Mutating a minibinder against Ribonuclease HII

The target is Ribonuclease HII from Dichelobacter nodosus.

Target sequence: MIAGVDEAGRGAWIGNVVAAAVILPNDYDLPDLTDSKKLSAAKRERLCAAIYEQAIAVACAWCSPEEIDQLNIHYATLCAMKKAVITLKVAPTEVLIDGKFAPELPFPTRTIIGGDALEPAISAASIVAKVTRDKQMIALDALYPDYGFAAHKGYGTQKHQQALRQFGVLPLHRRSYAPIAALLKNNKK

Starting binder sequence: MKELAERLGMSENDVLAKFVNEYPEAFFVFYDKHRGKYSDREIVEMFFEEDIGEEKLRELLKQ

The predicted pose of the binder on its target:
Amino acid sequence: MIAGVDEAGRGAWIGNVVAAAVILPNDYDLPDLTDSKKLSAAKRERLCAAIYEQAIAVACAWCSPEEIDQLNIHYATLCAMKKAVITLKVAPTEVLIDGKFAPELPFPTRTIIGGDALEPAISAASIVAKVTRDKQMIALDALYPDYGFAAHKGYGTQKHQQALRQFGVLPLHRRSYAPIAALLKNNKK
Amino acid sequence: MKELAERLGMSENDVLAKFVNEYPEAFFVFYDKHRGKYSDREIVEMFFEEDIGEEKLRELLKQ
Repeated sequence: MIAGVDEAGRGAWIGNVVAAAVILPNDYDLPDLTDSKKLSAAKRERLCAAIYEQAIAVACAWCSPEEIDQLNIHYATLCAMKKAVITLKVAPTEVLIDGKFAPELPFPTRTIIGGDALEPAISAASIVAKVTRDKQMIALDALYPDYGFAAHKGYGTQKHQQALRQFGVLPLHRRSYAPIAALLKNNKK
Repeated sequence: MKELAERLGMSENDVLAKFVNEYPEAFFVFYDKHRGKYSDREIVEMFFEEDIGEEKLRELLKQ
């Protein structure tokens, strides 16, 4: 029972960092998984649905903007990854973590640099984390339509920067991120 | 909803955003069920009204 783990949203200026943990069966049929880098949003959503249908277990967890500000993004990401693994309904026998660093886990654990391209379970986790977080950004776009969240997913595009200058910092913005912190200091002047 | 927002010192949109942010997977499932039938805004409002209500949100905010 191998669990793959990945996150989404480390670089975004707003919202959660989301982690997912996925255990795949030996006989899964997910052909788009090998070329997942360039999937359209619609194909990514269909792949995510197929992962939920075929996986032995799937779990998501996250850290809020407040937790990111308190811990920093590095430790908040590890915390989200740990929570995702602990939430799995099936105990893994080994955990494969995308990247260089792993949280402390009660299971044998390995880190795999570029693991989303190398390990099917990590690739599946990357899709689940991405789709889950993108839906939160669609909700934010509906609530705050002038920021462009549906398109940029909270990342620091020119549209996001322009909206921040015109309409301000929102409660879910990551206040510790340099561009947000700079705006908060300038508004005090 | 309006009363809760006033008690928290938040706009209604801020309350809804915080609620969705606390339930990413539940919102994902709910959104997919209702997309195409309702606007994104309506889905967010329905998710709050049907799924958690004021008491659960207060607990999440540790009031």

Every structure and binding outcome below is a computed prediction, not a measurement.

1. The first variant applies Y31->I + R41->E to the starting binder. Y31, in helix 3, rests against target K135 and I138, and R41, in helix 4, against target L143. In this binder, the pair is predicted to reduce binding sharply, so the start remains the template, the best design so far. No reliable complex emerges. Losing the aromatic ring or reversing the charge could each be responsible.

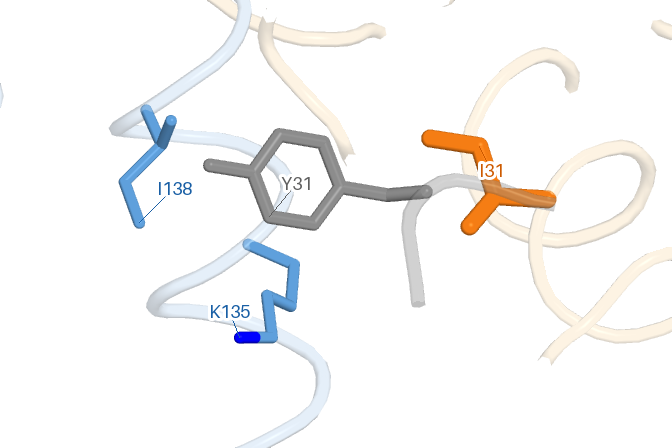
Y31->I overlaid on the template's pose near target K135 and I138, with the old side chain gray, the new one orange and target residues blue. Each close-up shows one of several predicted models, with close polar atoms joined by dashes; only those that persist from model to model count as bonds in the text.

2. Next comes E22->P + F27->M. E22, in helix 2, only grazes target W62, while F27, in helix 3, lies against target K135 and A139. Should these mutations be adopted, the target is expected to be held far more weakly, so the template stays. The variant's placement is uncertain. Proline may distort the helix, and flexible methionine may replace a flat ring poorly.

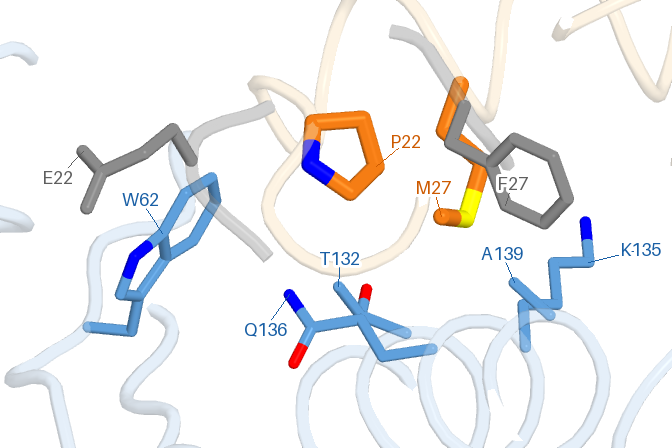
E22->P + F27->M, with target W62, K135, Q136 and A139.

3. In V20->D + F28->N, two nonpolar residues become polar. V20, in helix 2, touches target A139 and hydrogen-bonds through its backbone to target Q136. F28, in helix 3, nestles among target C48, Y52, V131 and K135. If tested, this variant should come out far behind the template, and it is dropped. It finds no convincing binding position, perhaps because burying polar groups at either site is costly.

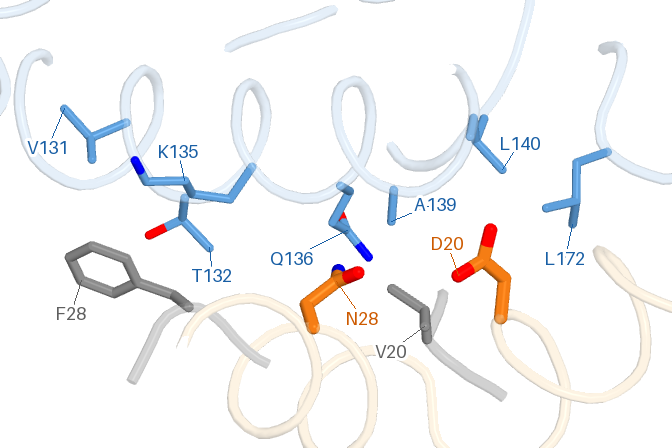
V20->D + F28->N overlaid on the template's pose, near target V131, K135, Q136 and A139.

4. R41->E is now made alone, changing the arginine that leans on target L143. The binder bearing it is predicted to stick far worse than the template and is set aside. With no dependable complex again, this mutation could account for variant 1, leaving Y31->I unjudged. Arginine has no salt bridge to the target here, so its long hydrocarbon stem, or its charge within the binder, may be what matters.

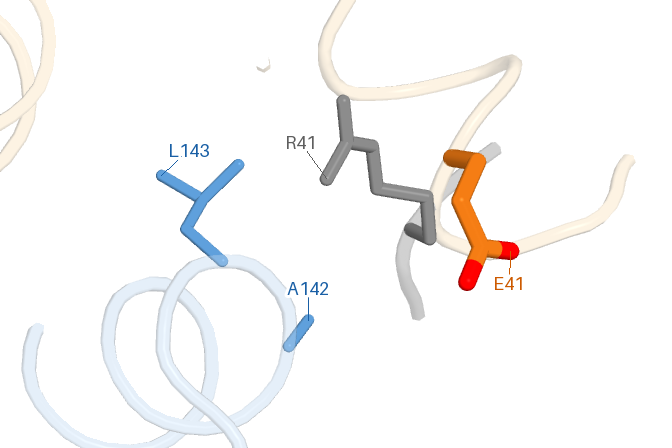
R41->E overlaid on the template's pose, beside target A142 and L143.

5. This variant is R35->L + L57->M. R35, in a loop, forms a salt bridge with target E45 but also sits near the like charge of target K135. L57, in helix 5, has no lasting contact with the target. Introduced into this binder, the pair is a predicted improvement for binding and becomes the template. Neither new residue touches the target consistently, though binder E25 now meets target C60. Relieving repulsion from K135 may outweigh the lost salt bridge, but neither mutation is tested alone.

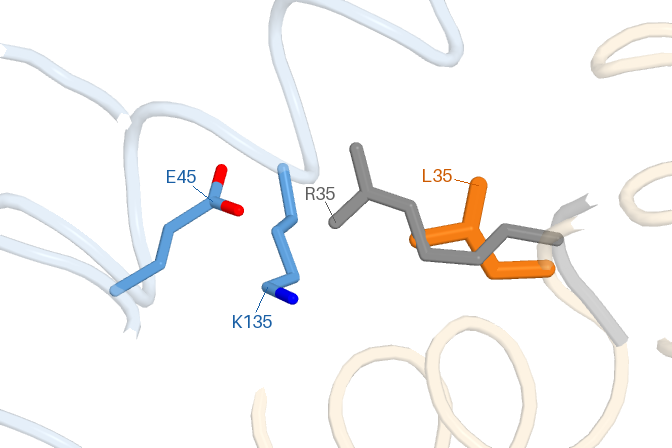
R35->L, with target E45 and K135.

6. L16->F enlarges a helix 2 side chain that sits against target L143. Checked in silico, it looks like a major downgrade, and leucine stays. The modelled complex is unreliable. Nonpolar character alone seems insufficient here, and the spot may need leucine's particular size and shape.

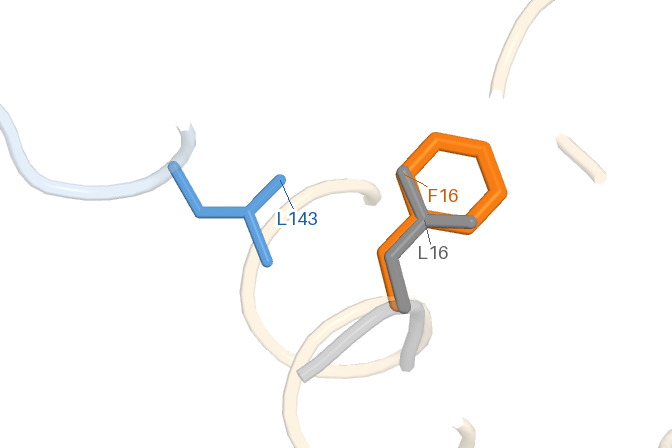
L16->F, beside target L143.

7. The next pair is N21->H + R41->A. N21, at the end of helix 2, hydrogen-bonds to target N16, makes backbone hydrogen bonds to target N16 and Q136, and touches target L172. R41 still leans on target L143. In this binder, the mutations greatly reduce predicted binding and are not kept. No trustworthy arrangement results. Histidine may not reproduce the amide's bonding geometry, and alanine lacks arginine's reach and charge, so either could be at fault.

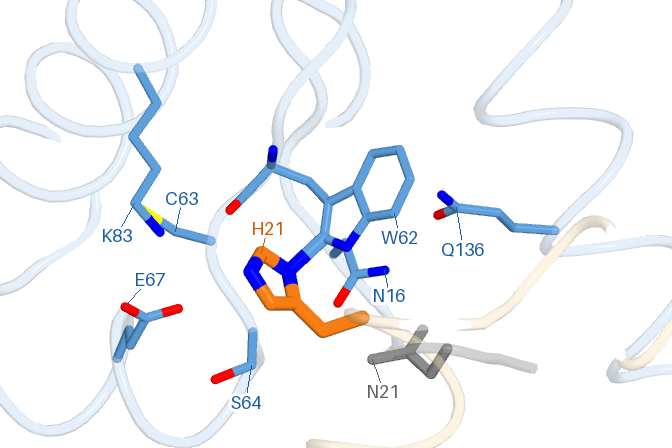
N21->H, with target residues including N16, W62 and Q136.

8. D51->N removes a negative charge from a helix 4 position that has no persistent contact with the target. Should it be adopted, the target is expected to be held more tightly, and this variant becomes the template. N51 stays clear of the target too, so the contacts do not explain the gain. An indirect effect on the binder's charge or fold is possible.

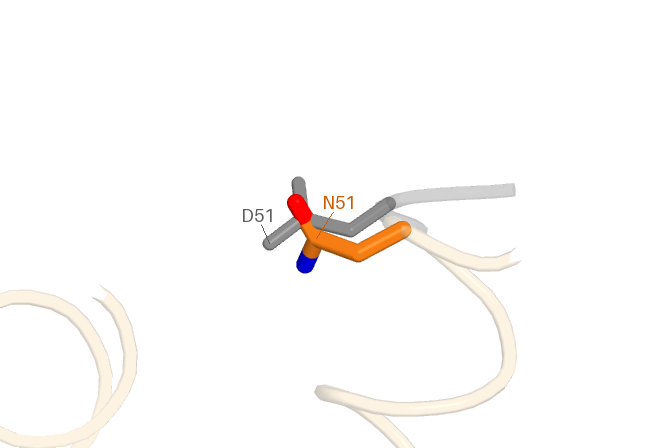
D51->N, with no target residue close enough to draw.

9. L16->E + R41->V changes two binder residues that both touch target L143. If tested, the variant should come out far behind the template, which is retained. Its position on the target is unresolved. Glutamate brings charge to a nonpolar contact and valine is much shorter than arginine, but their effects cannot be separated.

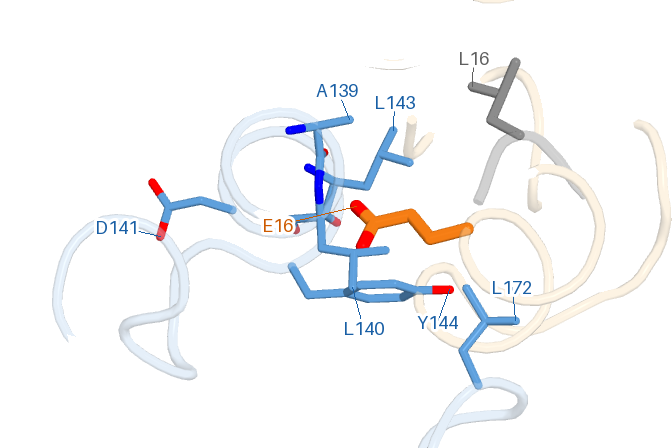
L16->E overlaid on the template's pose, near target L140, L143 and Y144.

10. Both mutations in E25->V + F28->Y fall in helix 3. E25 touches target C60, and F28 sits among target C48, Y52, V131 and K135. The binder bearing them is predicted to stick better than the template and takes its place. V25 and Y28 keep the same partners, while binder D32 loses its salt bridge with target K135. Valine may suit the nonpolar cysteine better than glutamate does, and tyrosine preserves the ring that asparagine removed in variant 3. The gain can be credited only to the pair.

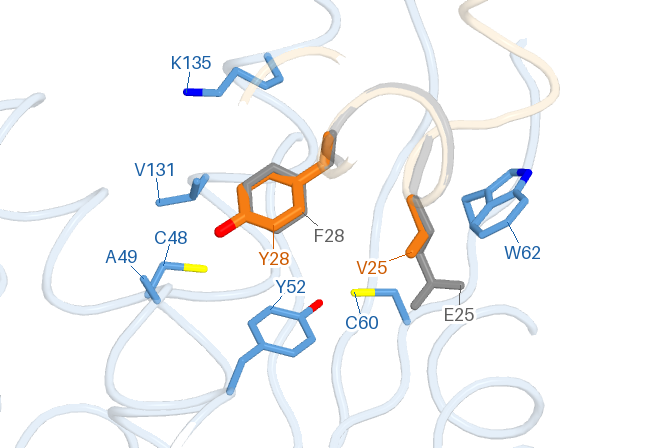
E25->V + F28->Y, with target C48, Y52, C60, V131 and K135.

11. N13->W + P24->Y introduces two large rings. N13, in helix 2, touches target L143 and Y144, hydrogen-bonding to the backbone of L143 and, through its own backbone, to Y144. P24, early in helix 3, fits against target W62 and Q136. In this binder, the pair is a severe predicted setback and is discarded. No credible complex forms. Tryptophan may disrupt the hydrogen bonds, or tyrosine may fit poorly where compact, rigid proline sat.

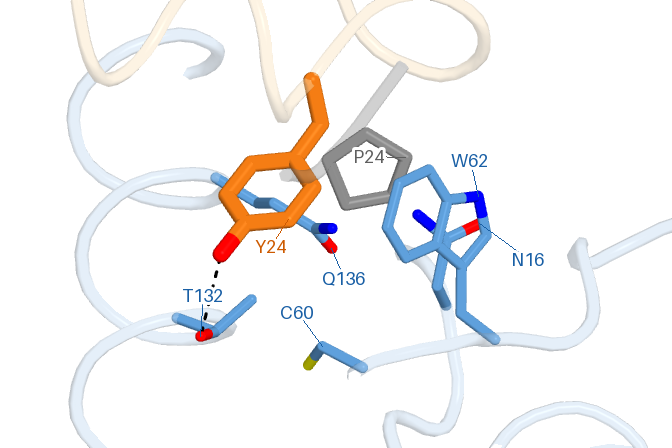
P24->Y, with target residues including W62, T132 and Q136.

12. V20->I + P24->A makes smaller changes. In this template, V20 offers a backbone hydrogen bond to target Q136, and P24 meets target W62 and Q136. Checked in silico, the pair looks like a steep downgrade, so the template stands. The binder cannot be placed with confidence. Isoleucine's extra carbon might crowd the interface, or the turn into helix 3 might depend on proline.

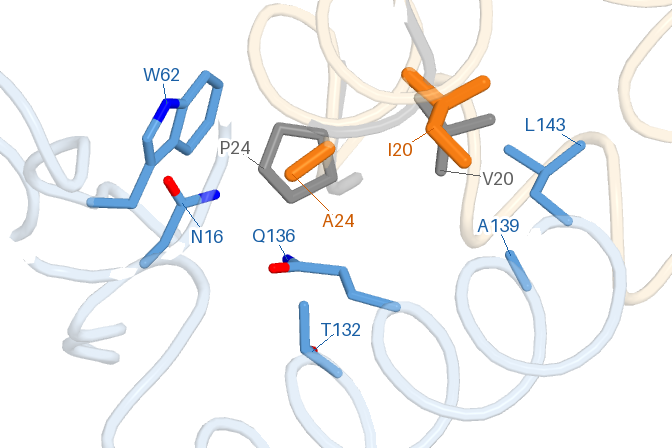
V20->I + P24->A, with target W62, Q136 and A139.

13. L16->N puts a polar amide in place of the leucine touching target L143. In this binder, it is computed to reduce binding drastically and is not carried forward. The model offers no firm binding position. Together with the phenylalanine and glutamate variants, this suggests that the site needs both leucine's shape and its nonpolar surface.

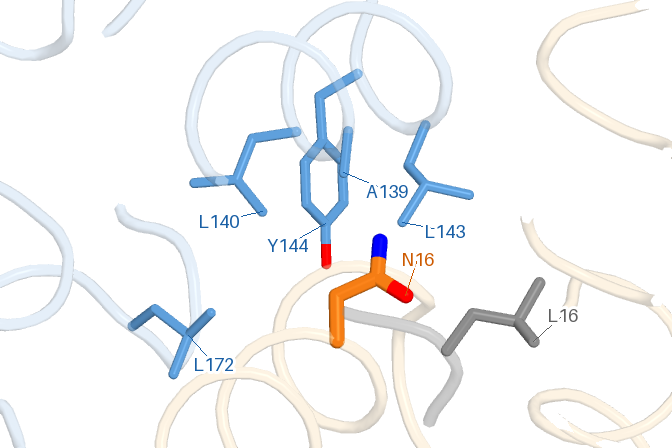
L16->N overlaid on the template's pose, near target L140, L143 and Y144.

14. This variant combines D14->E + P24->Q. D14, in helix 2, hydrogen-bonds to target Y144 and touches target P171, while P24 rests on target W62 and Q136. Should the pair be adopted, the target is expected to be held much more weakly, so nothing changes. The complex is poorly defined. Glutamate may overshoot the hydrogen bond, or proline may again be missed, though P24 is never replaced alone.

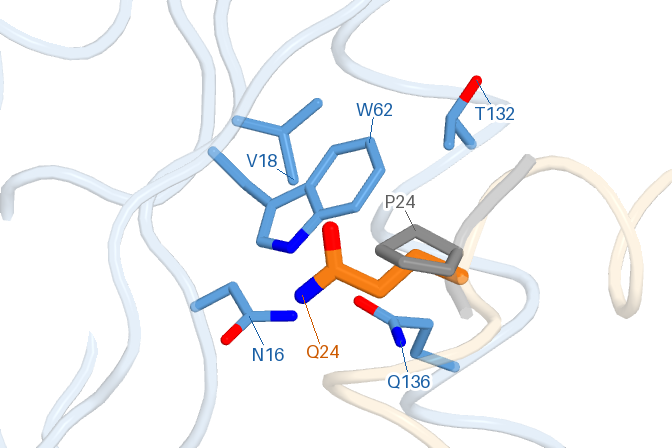
P24->Q overlaid on the template's pose, near target W62, T132 and Q136.

15. D14->R lengthens the side chain beside target Y144 and P171 and reverses its charge. If tested, it should come out far behind the template, and aspartate stays. No reliable placement is found. As the glutamate variant also hints, a short side chain may be needed to position the hydrogen bond to Y144.

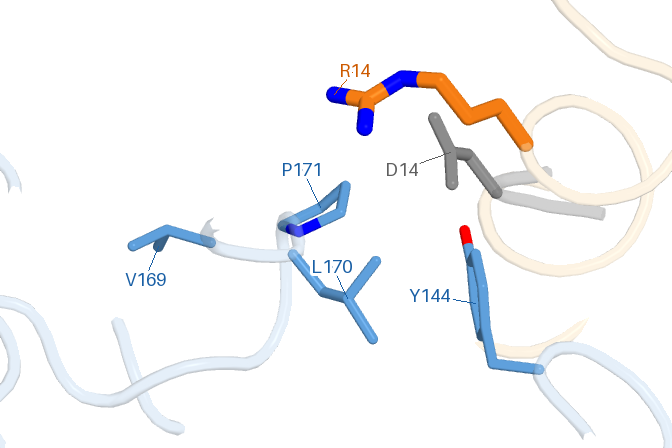
D14->R, with target Y144, V169, L170 and P171.

The best design is variant 10, carrying E25->V + F28->Y + R35->L + D51->N + L57->M. It is predicted to bind far better than the start, with a confidently modelled interface.

Final binder sequence: MKELAERLGMSENDVLAKFVNEYPVAFYVFYDKHLGKYSDREIVEMFFEENIGEEKMRELLKQ

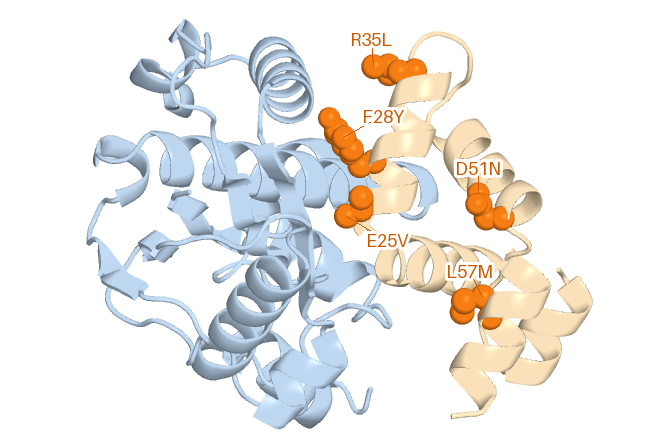
The final complex, with the target pale blue, the binder pale orange and side chains that differ from the start as orange spheres.

Against this target, the predictions favor keeping binder helix 2 as it is. Short polar side chains at N13, D14 and N21 supply hydrogen bonds around target L143, Y144 and N16. Nonpolar L16 and small A17 cover target L143 and Y144, while the backbone of V20 bonds to target Q136.

In helix 3, they favor compact P24 against target W62, valine at 25 against target C60, and aromatic rings at 27, 28 and 31 around target K135, with Y28 reaching target C48, Y52 and V131. From helix 4, D40 meets target I138, and V44 meets target A139 and L143. R41 is worth retaining, although it makes no steady contact in the final model. Uncharged residues at 35 and 51 accompany predicted gains, and the salt bridges from binder positions 32 and 35 appear dispensable.

The clearest mutations to avoid, each evaluated alone, are L16->F, L16->N, D14->R and R41->E. Replacing N13, V20, N21, P24, F27 or Y31, or losing the ring at 28, also looks risky, though that evidence comes only from paired mutations.